The target is a MarR family transcriptional regulator from Roseobacteraceae.

Target sequence: MNRDLHARRSAFNDVSRMRSMLFDRMIAPHGITMSQAWLLTQLFIEDDLTQSELAQRMHVGTVAVGGTLNRLEAQGLVERRTDSVDKRAKRVRLTPAAVPVGRAMARCEREINRITYGDIDEGELDAMFATLFRIRENLRAALDAGGADRAVSAPAAS

Starting nanobody, numbered sequentially along the chain: QVQLQESGGGVVGPGGSLRLACAFSGRTFLIPYEAWFRQTPGEERDFVAAISGGSGRTSYGDFVEGRFTITRDNAKNTVNLQMNFLKPEDTADYYCAALVINPEGTLEFYWGQGTQVTVSS

This is the structural model for those sequences.
């Protein structure tokens, strides 16, 4: 029992870390880093976000987001514009040059998923993810109870 | 699901022009980007052009050299590629593509069936 709990903690961390290492290796030839791809994913999901909104979604500081945005803008993959409502804020949106990069990101994600899950029965995967989603909500609720992620828990999907 | 269908391919002489069209249908989701790629046998698909659904901003592969123009016709629900000053090296299968966010929030890249463009004397 105690050995199982220790092994579970290690597996949690290892799975997340190894998937990230594989993604970074696979995406590197396409001229971007894992952190750049992570930010681009947020904009592919919902474009025209402020730097503050991006930081919230990514659970990182706004300075780190700013540095990543500087590099992405220098590569012509994003652009920043002054927000029409809050003129001290800048809105970030994708350029069409991000499309070939998005293709590469989608291919990398598909291949990593094939490597991760390809030999596992769909029924087992469904059960695993159902449990994992419950675990994620438990953690999200605990973070919200601390007040730190109140803004993250508020945004509605489309 | 998003469905894409190309048309307008054919045979043309060097220096000629063709207009490709891509009709898309399916879900009513915002399609943030539509694009054209091309492929010769045994090669990876090369980026030709893209257009943003929101802003209408365009981007082109380096080999285009100002000869192609991508446009969107919202009334016909099509994305078009006007190809001018065609060269033999433009001979390829041309694929329409869409980068889509599905209902689960996942990035997906959808392809059409392809349309052949042949530039020959």
């Amino acid at each position: 029992m105690n050995r199982d709990l220790h092994a579970r903690r290690s597996a949690f961390n290892d799975v997340s870390r190894m998937r990230s290492m594989l993604f970074d290796r696979m995406i590197a030839p396409h001229g971007i880093t894992m952190s750049q791809a992570w930010l681009l994913t947020q904009l592919f999901i919902e474009d025209d976000l402020t730097q503050s909104e991006l930081a919230q979604r990514m659970h990182v500081g706004t300075v780190a987001v700013g540095g990543t945005l500087n590099r992405l803008e220098a590569q012509g993959l994003v652009e920043r514009r002054t927000d029409s409502v809050d003129k001290r804020a800048k809105r970030v949106r994708l350029t069409p040059a991000a499309v070939p990069v998005g293709r590469a990101m989608a291919r990398c994600e598909r291949e990593i998923n094939r490597i991760t899950y390809g030999d596992i029965d769909e029924g087992e995967l469904d059960a695993m993810f159902a449990t994992l989603f419950r675990i994620r909500e438990n953690l999200r609720a605990a973070l919200d109870a601390g007040g730190a992620d109140r803004a993250v828990s508020a945004p509605a999907a489309s | 699901q998003v469905q894409l269908q190309e048309s307008g391919g054919g045979v043309v002489g060097p220096g000629g022009s063709l207009r490709l069209a891509c009709a898309f249908s399916g879900r009513t989701f915002l399609i943030p980007y539509e694009a054209w790629f091309r492929q010769t046998p045994g090669e990876e698909r090369d980026f030709v052009a893209a257009i943003s659904g929101g802003s209408g901003r365009t981007s082109y592969g380096d080999f285009v050299e100002g000869r192609f123009t991508i446009t969107r016709d919202n009334a016909k629900n099509t994305v078009n590629l006007q190809m001018n000053f065609l060269k033999p090296e433009d001979t390829a299968d041309y694929y329409c593509a869409a980068l889509v966010i599905n209902p689960e929030g996942t990035l997906e890249f959808y392809w059409g069936q392809g349309t052949q463009v042949t530039v020959s004397s």

All structures here are computer models, and their effects on binding are predicted by scoring rather than measured.

## Design 1: T58L, F109Y

The starting nanobody is the first template, meaning the best design so far. Its T58, in CDR2, only grazes target P96, while F109, in CDR3, rests on target V99 and R103. The double swap ranks lower and is not carried forward. No reliable binding pose emerges, so the contacts cannot explain the loss.

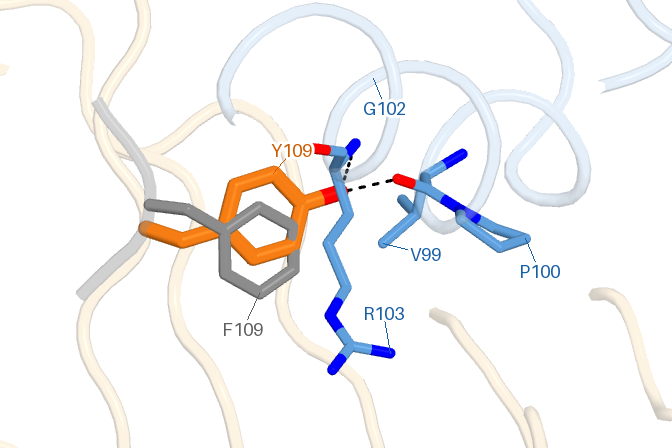
F109Y near target V99, P100, G102 and R103, with the old side chain gray, the new one orange and target residues blue. These views use one predicted model apiece and draw its polar contacts as dashes; the text counts only contacts that most of the models share.

## Design 2: P32R, G105H

Binder P32 (CDR1) has no consistent target contact, and G105 (CDR3) just brushes target I45. The swaps bring a large predicted gain, making this the template. R32 hydrogen-bonds to the backbone of target F44 and I45, H105 packs against I45, and binder F109 now also meets target G102. Longer side chains apparently reach an underused helix end, though their separate contributions are unknown.

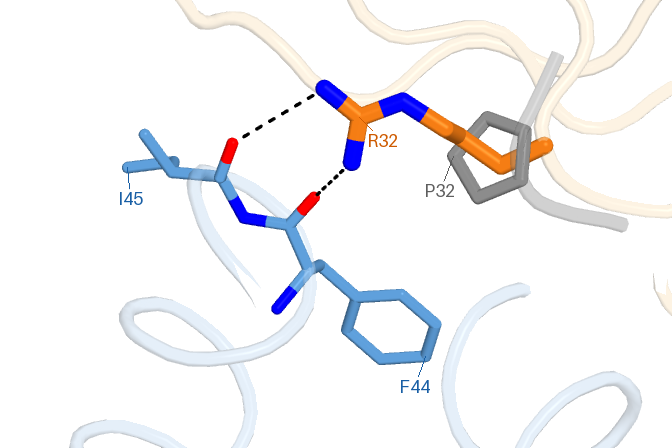
P32R beside target F44 and I45.

## Design 3: S59R, L99I, F109S

Binder S59 (CDR2) lies against target P96 and A97, L99 (CDR3) against target F44, and F109 against target V99, G102 and R103. This design underperforms badly in silico and is dropped. Its pose is uncertain. Crowding by arginine, altered branching at binder position 99 or loss of the aromatic ring could each contribute.

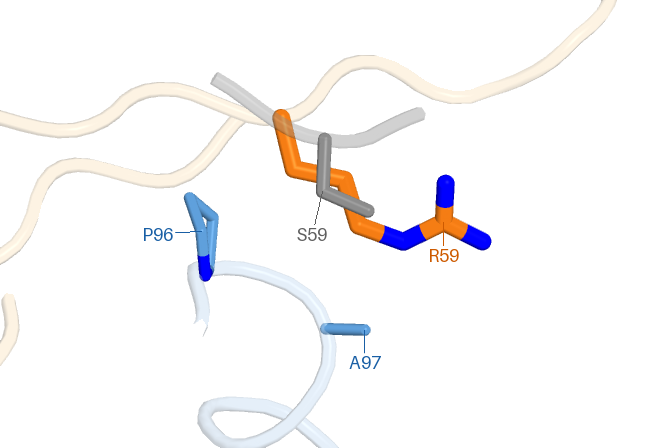
S59R beside target P96 and A97.

## Design 4: Y33V, I101F, F109D

Binder Y33 (CDR1) covers target F44, L94, P96 and V99. I101 (CDR3) touches target F44, and F109 sits on the helix carrying target R103. The result is far inferior by the score, so the template stands. No dependable pose is found. Shrinking Y33 and putting a charge in place of F109 plausibly strip away nonpolar packing, but no swap is isolated.

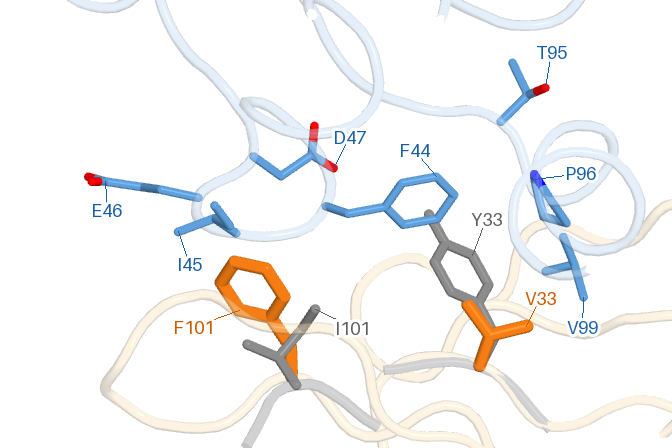
Y33V and I101F, with the variant laid onto the earlier design's pose, near target F44, I45, P96 and V99.

## Design 5: S59T, L107G

Binder S59 contacts target P96 and A97, and L107 (CDR3) lies against target F44 and G102. A large predicted loss follows, and neither swap is kept. The model cannot place the nanobody with confidence. Glycine is the likelier cause, since it removes a hydrophobic side chain and may loosen the loop.

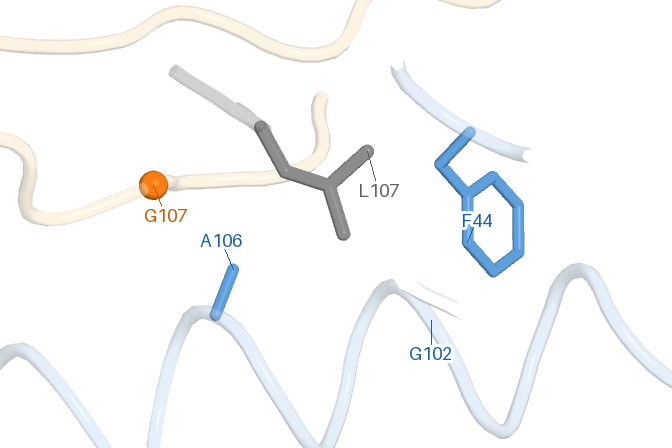
L107G near target F44, G102 and A106.

## Design 6: Y33F

This swap removes the hydroxyl from the binder ring that meets target F44, L94, P96 and V99. The design ranks about level with the template, which stays. F33 keeps the contacts with L94, P96 and V99 and trades F44 for target T95. On this mostly nonpolar patch, the hydroxyl seems dispensable.

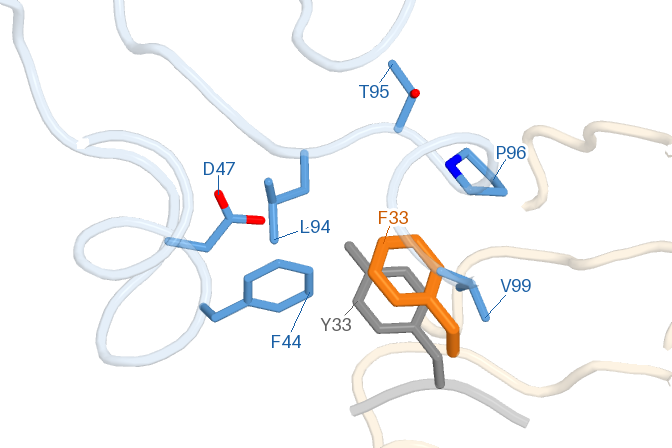
Y33F among target F44, L94, T95, P96 and V99.

## Design 7: S59T, F109Y

In the template, S59 touches target P96 and A97, and F109 touches target V99, G102 and R103. The pair underperforms in silico and is set aside. T59 retains only P96, while Y109 stays against G102 and R103 and hydrogen-bonds to the V99 backbone. That bond may not repay the cost of burying a hydroxyl. Both designs with Y109 rank lower, although each carries another swap.

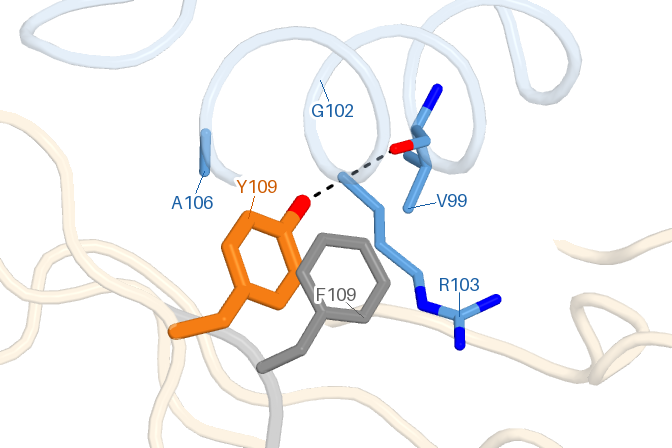
F109Y near target V99, G102, R103 and A106.

## Design 8: R57S

Binder R57 (CDR2) forms a salt bridge with target E79 and touches P96, but also lies near the like charge of target R93. Serine is essentially equivalent by the score, and the template is retained. S57 still touches P96. Losing the attraction and the repulsion together may roughly cancel out.

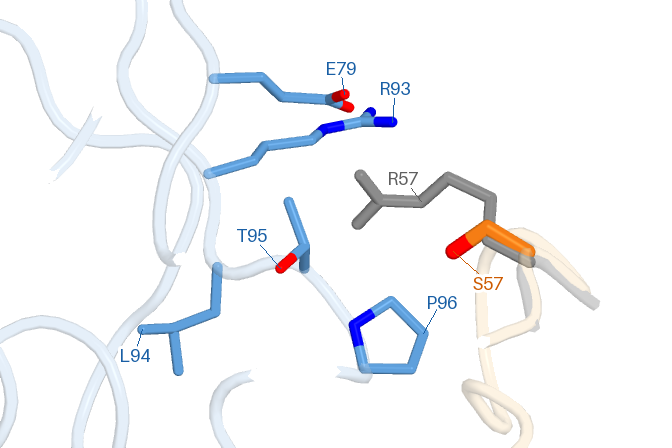
R57S near target E79, R93 and P96.

## Design 9: Y33L, H105M

Binder Y33 spans target F44, L94, P96 and V99, while H105 leans on target I45. This combination ranks lower and is not adopted. M105 preserves the I45 contact, but L33 reaches only F44 and V99, and binder F109 loses target G102. Leucine probably covers the patch less well than a flat ring, though methionine may share responsibility.

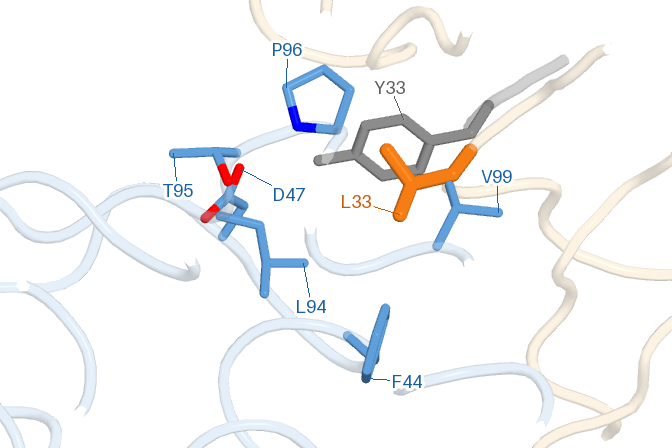
Y33L near target F44, L94, P96 and V99.

## Design 10: Y33F, G53A, R57S

The swaps at Y33, on the patch around target P96, and R57, between target E79 and R93, return alongside one at binder G53, a CDR2 residue with no steady contact. Together they outperform the template in silico and replace it. F33 and S57 pack as they do singly, and A53 stays clear of the target. Binder R32 adds a salt bridge to target D47 and a hydrogen bond to the target L43 backbone. Since Y33F and R57S are each neutral alone, the gain may reflect their combination or a stiffening of CDR2 by alanine.

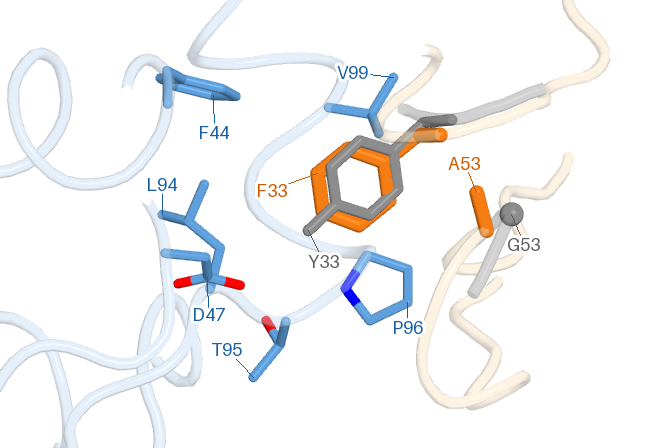
Y33F and G53A, shown with target F44, D47, L94, P96 and V99.

## Design 11: F109M

The ring of binder F109 lies across target V99, G102 and R103. Methionine gives a predicted gain and is carried into the template. M109 touches only R103, while binder L99 now reaches target V99 and G102. Binder R32 gives up target L43 and D47 and hydrogen-bonds to the I45 backbone again. A flexible, still nonpolar side chain may let neighboring residues settle more closely against the helix.

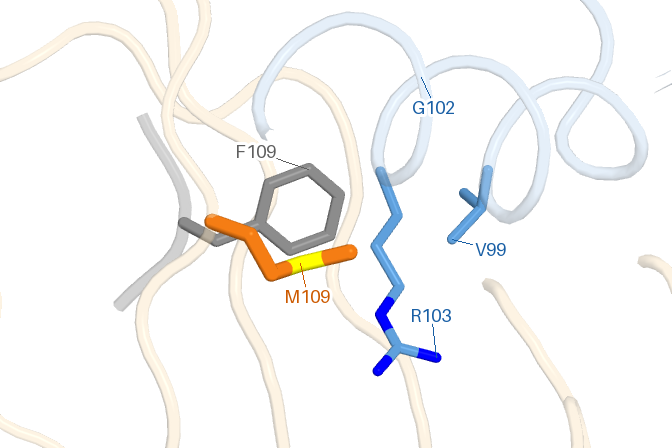
F109M near target V99, G102 and R103.

## Design 12: S59T

Binder S59, against target P96 and A97, now changes alone. The ranking barely moves, and serine stays. T59 keeps both contacts, so an extra methyl appears to fit. This points toward L107G and F109Y as the causes of the losses in designs 5 and 7, although those use an earlier template.

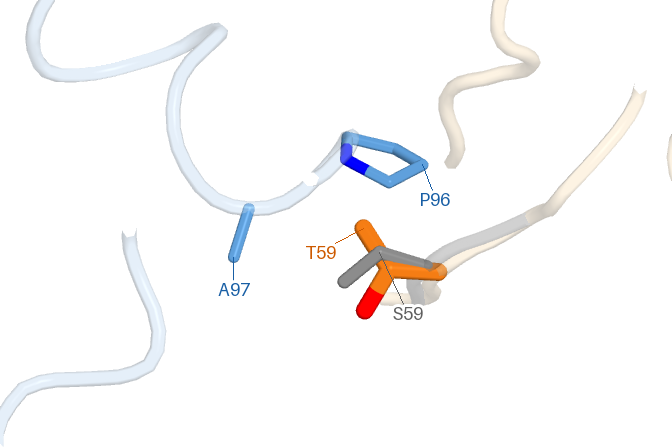
S59T beside target P96 and A97.

## Design 13: G56D

Binder G56, in CDR2, makes no lasting contact with the target. Aspartate brings no appreciable predicted gain or loss, leaving the template unchanged. D56 also stays out of contact, which probably explains why its charge matters so little.

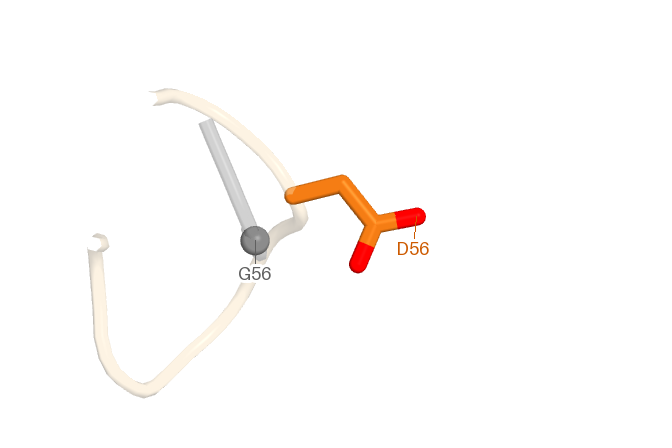
G56D, with no target residue close enough to be drawn.

## Design 14: R32M, I101W, M109D

Binder R32 hydrogen-bonds to the backbone of target F44 and I45, I101 now rests on target I45, and M109 on target R103. The design ranks far lower and is discarded. M32 touches F44 but cannot supply the hydrogen bonds, W101 contacts F44 and I45, and D109 forms a salt bridge with R103. The binder framework also loses the E44 salt bridge to target R107 and the R45 backbone hydrogen bond to target R103. The new charge pair seems not to compensate for these losses, which cannot be assigned to one swap.

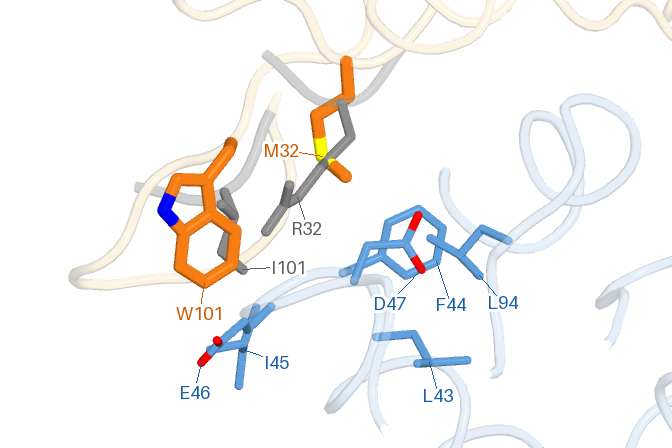
R32M and I101W near target L43, F44, I45 and D47.

## Design 15: L99G

Binder L99 nestles against target F44, V99 and G102. Glycine is markedly inferior by the score, so leucine remains. G99 has no steady contact, and the hydrogen bond from binder R32 to target I45 disappears, as do the framework links from E44 and R45 to target R107 and R103. New contacts, including a salt bridge from R32 to target D47, do not rescue it. The leucine probably fills a central hydrophobic space and steadies the whole pose.

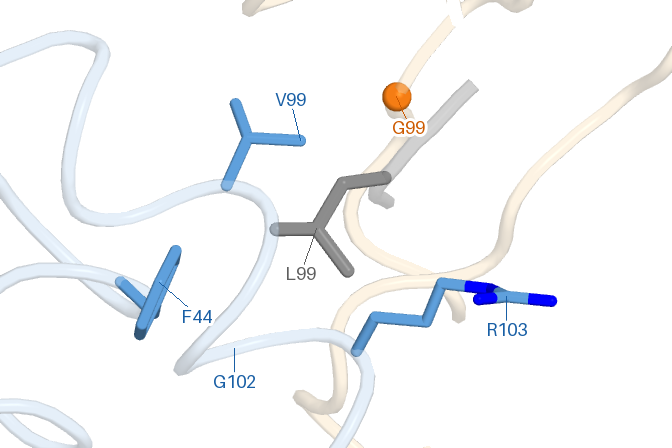
L99G near target F44, V99, G102 and R103.

## What the predictions favor

The best is design 11, which ranks far higher than the start and has a confidently modelled interface. It carries P32R, Y33F, G53A, R57S, G105H and F109M.

Final nanobody: QVQLQESGGGVVGPGGSLRLACAFSGRTFLIRFEAWFRQTPGEERDFVAAISAGSGSTSYGDFVEGRFTITRDNAKNTVNLQMNFLKPEDTADYYCAALVINPEHTLEMYWGQGTQVTVSS

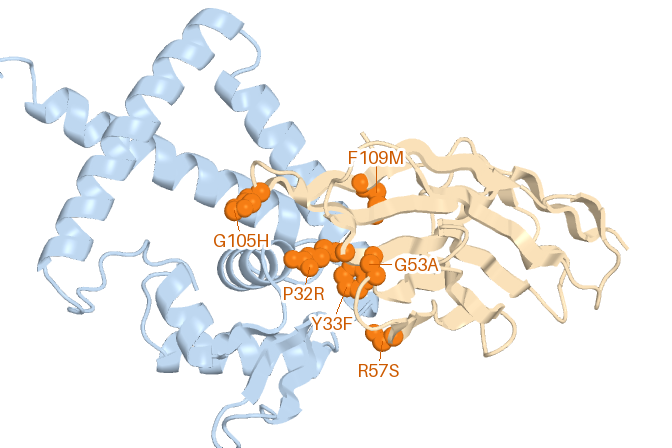
The final complex, with the target pale blue, the binder pale orange and side chains that differ from the start as orange spheres.

The predictions favor hydrophobic coverage of target F44, P96, V99 and G102, supplied by an aromatic ring at binder position 33 and leucines at 99 and 107. Near target I45, they favor arginine at binder position 32 for backbone hydrogen bonds, together with histidine at 105. Against target R103, flexible, nonpolar methionine at binder position 109 does best. Framework residues, never varied here, complete the interface: F37, F47 and W111 pack against the helix bearing target R103, while E44 and R45 provide polar links.

Binder position 59 accepts serine or threonine, and positions 56 and 57 tolerate the swaps tried. The clearest thing to avoid is removing the binder's L99 side chain. Glycine at 107, a smaller aliphatic residue at 33, methionine at 32, an aromatic ring at 101, and serine, aspartate or tyrosine at 109 also accompany predicted losses, though only in combined swaps.